Scientist: What is the starting design, and how does it sit?

Colleague: It is a nanobody against a GTP-binding protein from Pseudomonadota, possibly just one domain. All structures and outcomes here are computed, not measured.

Scientist: The target sequence is MNIEHHDLIHELPEHRERIHQLLTSNTHFSRLFDEYHQVTKEVERLEGLGMPVTDESISTMKGTRLKLKDELYAMIQHS

The starting design is QVQLQESGGGSVQAGGSLKLSCAASGRSLSDLSVGWFRQAPGQDREFVATITRLGITVYADSVKGRFTISRDNAKNTGYLQMNSLKPEDTAVYYCAAGRRLFLITPSDVDYWGQGTQVTVSS

Predicted complex (target, then binder):
Amino acid sequence: MNIEHHDLIHELPEHRERIHQLLTSNTHFSRLFDEYHQVTKEVERLEGLGMPVTDESISTMKGTRLKLKDELYAMIQHS
Amino acid sequence: QVQLQESGGGSVQAGGSLKLSCAASGRSLSDLSVGWFRQAPGQDREFVATITRLGITVYADSVKGRFTISRDNAKNTGYLQMNSLKPEDTAVYYCAAGRRLFLITPSDVDYWGQGTQVTVSS
């Protein structure tokens, strides 16, 4: 559980308090946050396994991770 | 509990196509990822493709450009379109579903179908 919150907070340390607020108050943010970490963790697992999947699949997964991060960042900055 | 029932298997000549279906019952697939694995005699179950509950698709290198996984949540059904089939694609194909986002190894899978035979002759 704690490991799943870990990566985005370390990537955006200046937003740590805002992230914590959103995790406790916004169900949509919390779901996207979990999805971001799930995708991130799975990309890392596949890279560690020697990539038994196509390069296009990895590219798609990394693109999805980036899109989720952009959506989360937009919510963090929303007033 | 989810029950998975595959259909669409059969015999085809090399270069041919088949479309497998995986109908789920007992519960909606909408919160689950769906996958396909295959097993040739004397081999372990091998990852083929997965489509996540978010719609992300991932494929094994061995099927690159030839297979397309899809899902229709309204029909509670997953699909595997198999084109340009080769004799080495001969196997029992298993539908898979689970809570893990990517179903890459057999241990990732929560629910299995009973399998459908695909035979590709030269």
């Amino acid at each position: 559980m704690n490991i799943e919150h870990h990566d985005l907070i370390h990537e955006l340390p200046e937003h740590r308090e805002r992230i914590h607020q959103l995790l406790t108050s916004n169900t949509h943010f919390s779901r996207l946050f979990d999805e971001y970490h799930q995708v991130t963790k799975e990309v890392e697992r596949l890279e560690g396994l020697g990539m038994p999947v196509t390069d296009e699949s990895i590219s798609t997964m990394k693109g999805t991770r980036l899109k989720l991060k952009d959506e989360l960042y937009a919510m963090i900055q929303h007033s | 509990q989810v029950q998975l029932q595959e259909s669409g298997g059969g015999s085809v000549q090399a270069g041919g196509s088949l479309k497998l279906s995986c109908a789920a019952s007992g519960r909606s697939l909408s919160d689950l990822s769906v996958g396909w694995f295959r097993q040739a005699p004397g081999q372990d179950r091998e990852f083929v493709a997965t489509i996540t509950r978010l719609g992300i698709t991932v494929y094994a290198d061995s099927v690159k450009g030839r297979f397309t996984i899809s899902r229709d949540n309204a029909k509670n059904t997953g699909y595997l379109q198999m084109n340009s089939l080769k004799p080495e694609d001969t196997a029992v194909y298993y539908c898979a579903a689970g809570r893990r986002l990517f179903l890459i190894t057999p241990s990732d899978v929560d629910y299995w179908g009973q399998g459908t035979q695909v035979t590709v002759s030269s």

Colleague: Numbering is sequential along each chain, not an antibody scheme. CDR2 and nearby framework meet the target's P52 to T54 loop and the following helix, while CDR3 lies against the target helix bearing Q38, E42 and R45.

Scientist: Take binder L to I at position 54 and L to F at 101. L54 touches target E35, and L101 target Q38 and V39. Does this reduce predicted affinity?

Colleague: Yes, it reduces it. No reliable binding arrangement emerges; either new shape might fit poorly.

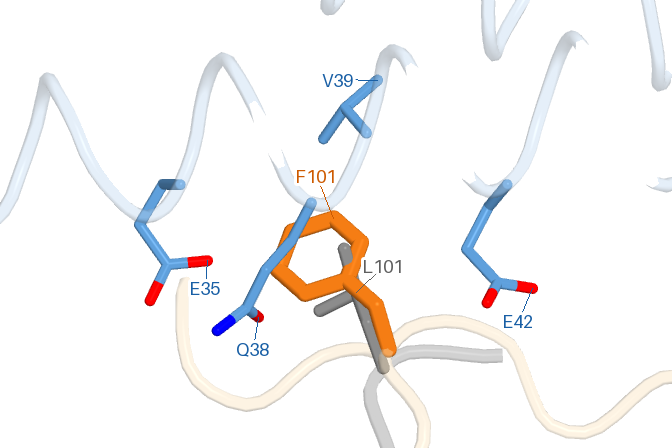
L to F at 101 near target Q38 and V39, with the old side chain gray, the new orange and target residues blue. These views use one predicted model apiece and draw its polar contacts as dashes; the description keeps to bonds found in a majority of the models.

Scientist: Try S to T at 28, Y to F at 59 and T to R at 105. S28 has no steady partner, Y59's backbone hydrogen-bonds to target T54 and S57, and T105 grazes target R45. Beneficial, detrimental or neutral?

Colleague: Neutral in the prediction, so the baseline stays. F59 keeps those bonds, which need no tyrosine hydroxyl. R105 touches target M51 but nears the like-charged R45, perhaps offsetting effects.

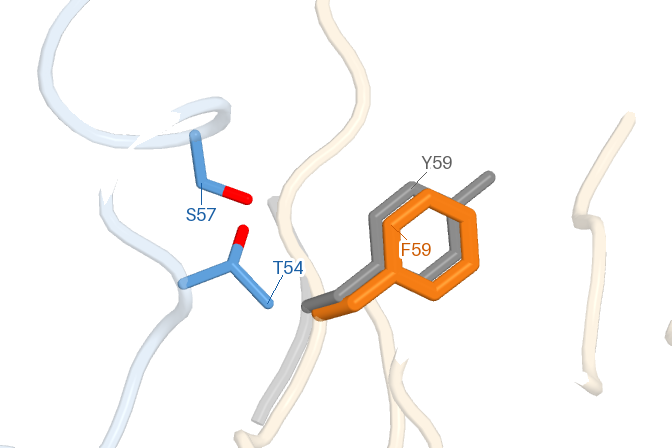
Y to F at 59 beside target T54 and S57.

Scientist: Now L to P at 54, T to P at 57 and F to Y at 102. These touch target E35, S57 faintly, and E42 and M61, respectively. Is that likely to hurt?

Colleague: No, the interaction probably stays the same, so nothing carries forward. P54 has no steady partner, P57 still grazes target S57, and Y102 meets target V39 and M61. Binder I56 loses target T64. The lost contacts may be peripheral.

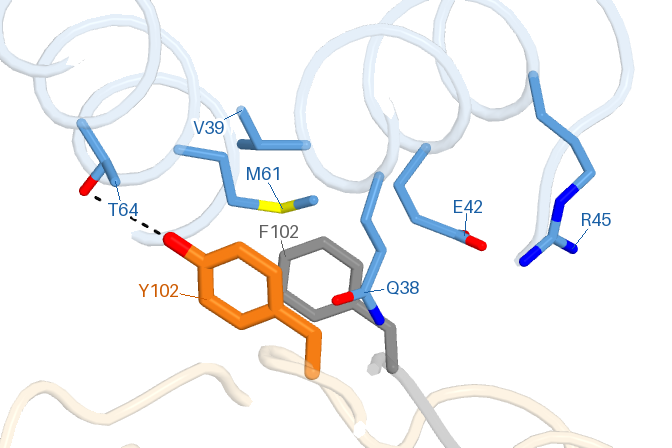
F to Y at 102 near target V39, E42 and M61.

Scientist: Consider L to T at 54, V to E at 58 and Y to N at 59. Between the contacts of L54 and Y59, V58 nestles against target V53, S57 and M61. An improvement?

Colleague: No, a predicted step backward, without a dependable pose. Burying glutamate against that largely nonpolar patch could be costly.

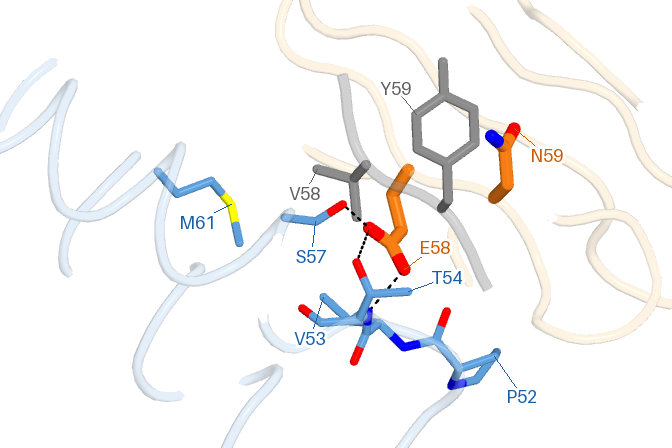
V to E at 58 and Y to N at 59 near target V53, T54 and M61.

Scientist: Take Y to E at 59, L to I at 101 and I to D at 104, touching target T54 and S57, Q38 and V39, and L46, respectively. Does affinity fall?

Colleague: Yes, it is predicted to, and the placement becomes uncertain. Aspartate may suit target L46 poorly, though any replacement could contribute.

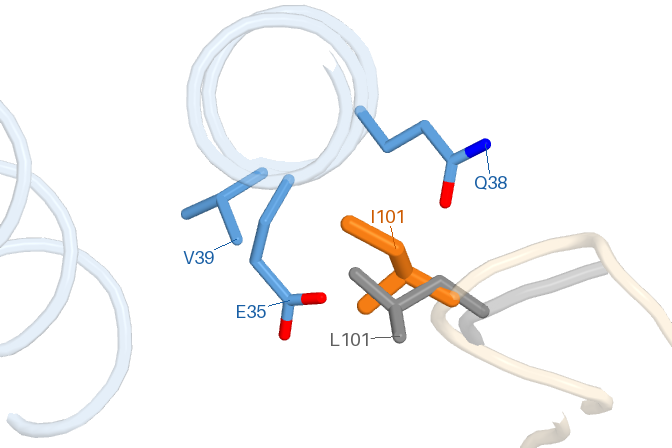
L to I at 101 near target E35, Q38 and V39.

Scientist: Try Y to F at 59 and T to R at 105 again, with I to L at 104, which rests on target L46. Which label applies?

Colleague: Beneficial in the prediction; this becomes the baseline. F59 keeps its backbone bonds, L104 reaches target E42, L46 and M51, and R105 forms a salt bridge with target E42 while lying against R45. Binder L101 gains a backbone bond to target Q38, and binder D108 loses its bridge to R45. The earlier neutral variant shared F59 and R105, so leucine's fit may matter, although that variant also changed position 28.

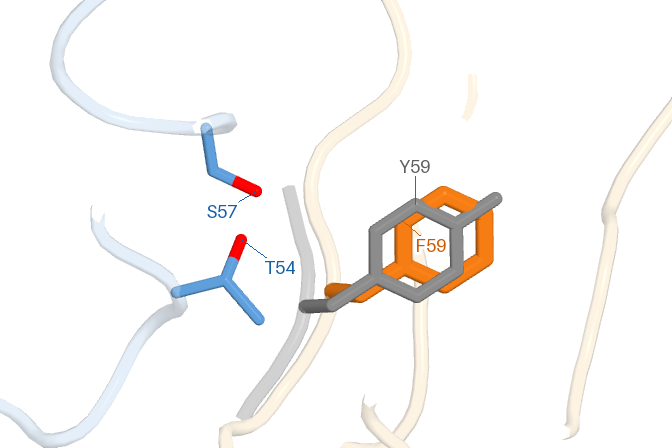
Y to F at 59 against target T54 and S57.

Scientist: Now V to Y at 58, F to L at 59 and L to M at 104. V58 meets target V53, S57 and M61; F59 and L104 sit as just described. Will that hurt?

Colleague: Yes, it likely hurts greatly, leaving no credible pose. Tyrosine may be too large for valine's space.

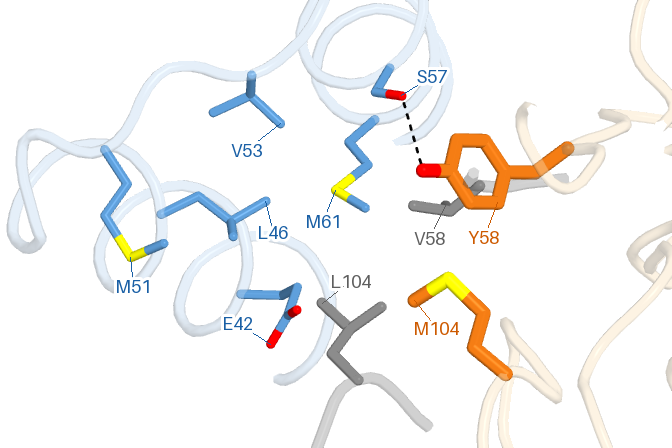
V to Y at 58 and L to M at 104 near target L46, M51, V53 and M61.

Scientist: Consider L to Y at 54, I to V at 56 and V to N at 58, touching target E35, T64 and the V53 patch, respectively. Better than the baseline?

Colleague: No, a large predicted step backward, with no settled placement. Asparagine might lose water there without finding hydrogen-bond partners.

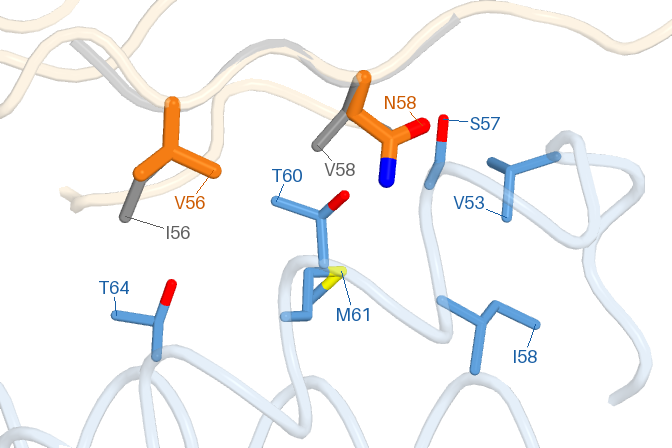
V to N at 58 and I to V at 56, overlaid on the earlier pose, near target V53, M61 and T64.

Scientist: Take L to R at 104 and R to M at 105. L104 contacts target E42, L46 and M51, and R105 bridges to E42. Does this reduce affinity?

Colleague: Yes, sharply in the prediction, and no pose is trustworthy. Shifting the charge plausibly spoils both the nonpolar packing and the bridge.

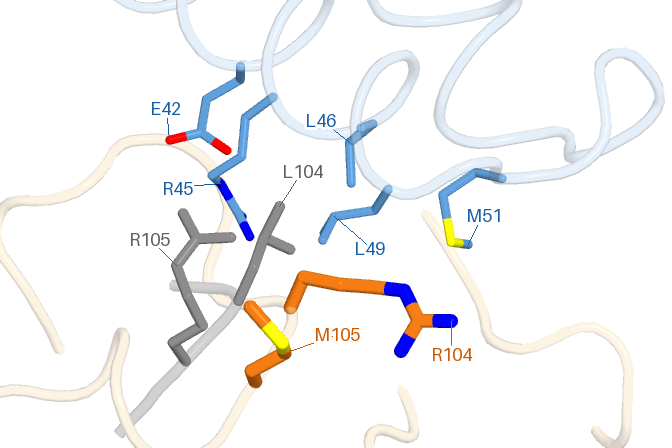
L to R at 104 and R to M at 105 near target E42, R45, L46 and M51.

Scientist: From those same contacts, try L to F at 104 and R to S at 105, plus T to P at 57, which brushes target S57. Which label?

Colleague: Detrimental, as modelled. P57 still brushes S57, and F104 contacts target L46, M51 and M61, but S105 has no steady partner. Losing the bridge may explain it.

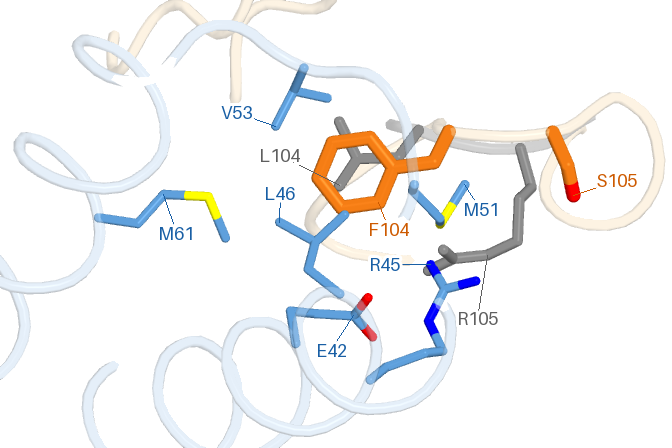
L to F at 104 and R to S at 105 near target E42, L46 and M51.

Scientist: Now V to N at 58, F to Y at 59 and R to T at 105, touching the target's V53 patch, T54 and S57, and E42 and R45, respectively. Likely to hurt?

Colleague: Yes, likely a great deal; no convincing pose remains. Tyrosine worked at 59 before, so suspicion falls on the other replacements.

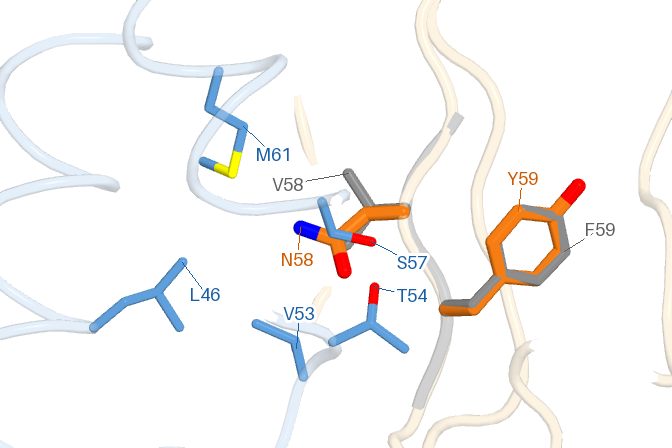
V to N at 58 and F to Y at 59, overlaid on the earlier pose, near target V53, T54 and M61.

Scientist: Consider L to W at 101, F to P at 102 and R to G at 105. L101 meets target Q38, F102 target V39, E42 and M61, and R105 the E42 and R45 pair. An improvement?

Colleague: No, a large predicted setback, with the placement unresolved. Proline and glycine could reshape CDR3 while removing useful side chains.

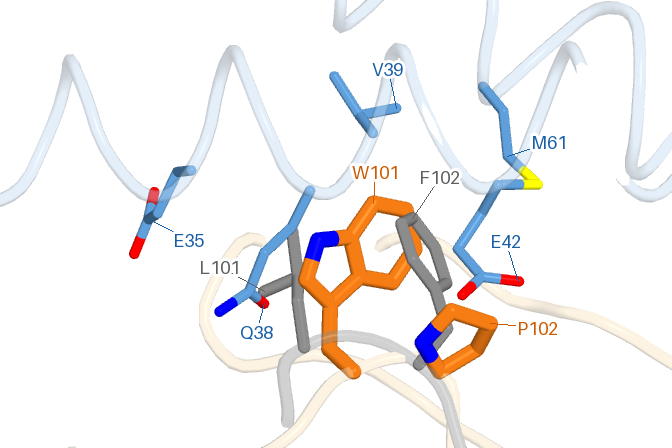
L to W at 101 and F to P at 102 near target Q38, V39 and M61.

Scientist: Take L to P at 54, F to L at 59 and D to N at 108. L54 touches target E35, F59 bonds to target T54 and S57, and D108 now lacks a steady partner. Does affinity drop?

Colleague: No, predicted affinity rises, making this the baseline. P54 makes no steady contact, L59 keeps the backbone bonds, and N108 grazes target E42. Binder R53 and R100 gain packing on target R31 and Q38, respectively; binder D61 loses its bond to target T54, and L104 leaves target L46. Removing a negative charge near E42 may help, but no replacement is isolated.

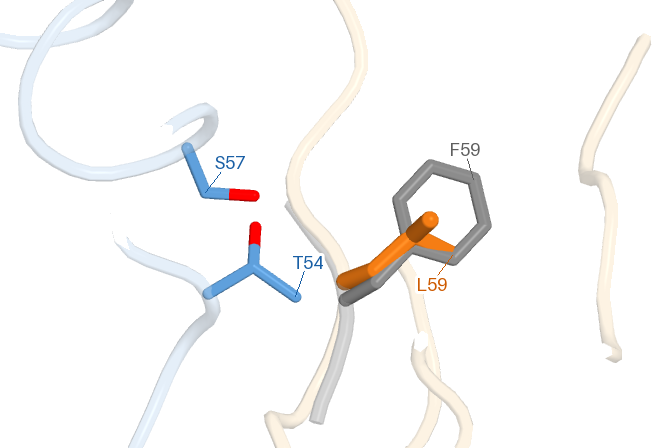
F to L at 59 beside target T54 and S57.

Scientist: Try L to Y at 101, F to R at 102 and R to N at 105. These now meet target E35 and Q38; V39, M61 and T64; and E42 and R45. Which label?

Colleague: Strongly detrimental in the prediction, with no reliable pose. Arginine probably suits phenylalanine's mostly nonpolar site poorly, and asparagine cannot form a salt bridge.

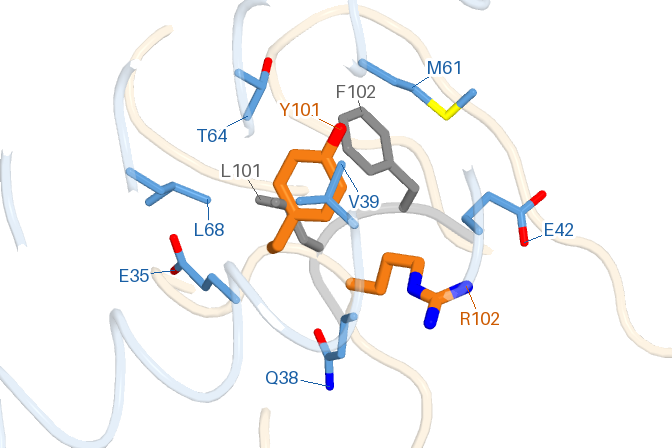
L to Y at 101 and F to R at 102 near target Q38, V39 and M61.

Scientist: Now V to T at 58, against target V53, S57 and M61, with R to N at 105, bridging to target E42. Will that hurt?

Colleague: Yes, likely severely, leaving the pose uncertain. Threonine resembles valine in shape, so its polarity, the missing bridge, or both may be responsible.

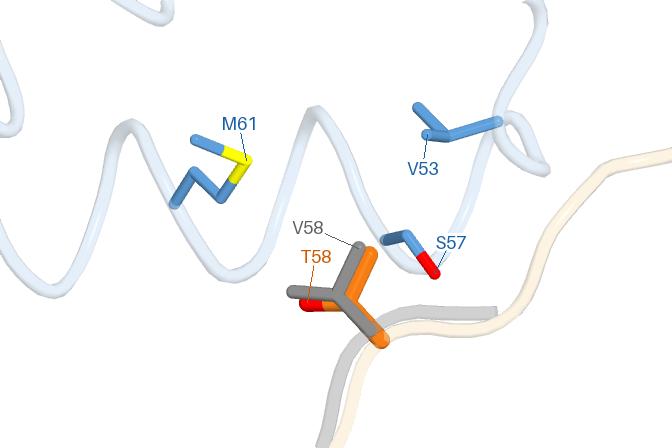
V to T at 58, overlaid on the earlier pose, near target V53, S57 and M61.

Scientist: Consider I to S at 56, which skims target T60 and T64, and L to F at 59, backbone-bonded to target T54 and S57. An improvement?

Colleague: Yes, a predicted improvement, and it carries forward. Both positions keep their contacts, while binder R99 approaches the like-charged target R31. The contacts do not explain the gain.

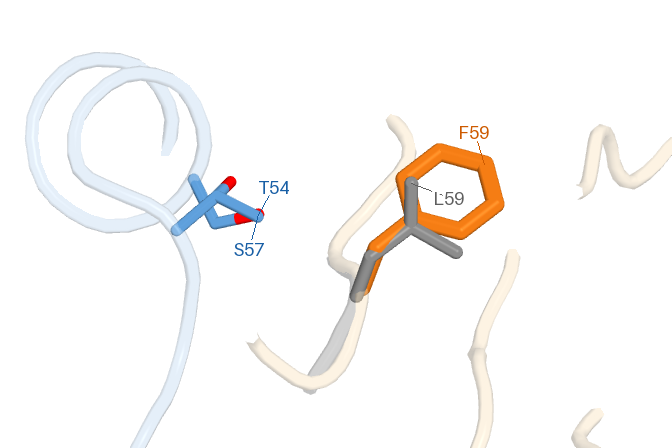
L to F at 59 beside target T54 and S57.

Scientist: Which design is best overall?

Colleague: That one, with P54, S56, F59, L104, R105 and N108. Its predicted binding is far better than the start's, with moderate confidence in the interface. Its sequence is QVQLQESGGGSVQAGGSLKLSCAASGRSLSDLSVGWFRQAPGQDREFVATITRPGSTVFADSVKGRFTISRDNAKNTGYLQMNSLKPEDTAVYYCAAGRRLFLLRPSNVDYWGQGTQVTVSS

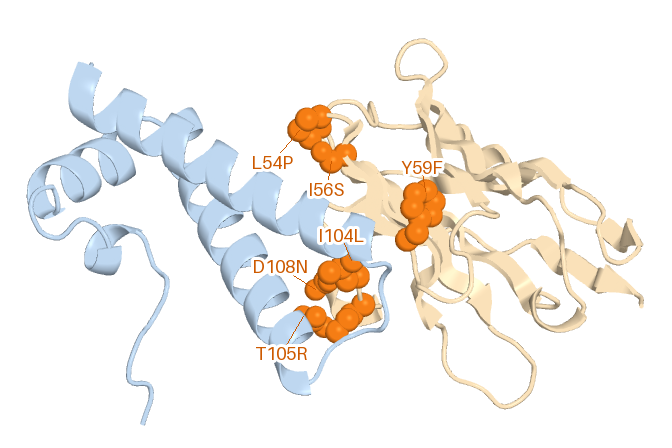
The final complex, target pale blue and binder pale orange, with side chains differing from the start as orange spheres.

Scientist: What does this target want from a binder?

Colleague: The predictions favor small, nonpolar V58 against target V53 and M61, leucine at 101 beside target Q38, an aromatic at 102 over target V39 and M61, leucine at 104 by target M51, and arginine at 105 for target E42. Position 59 bonds through its backbone and accepts tyrosine, phenylalanine or leucine; 54 and 56 need no large hydrophobic side chain. They disfavor polarity or bulk at 58, charge at 102 or 104, and giving up L101 or R105, though each lesson comes from combined replacements.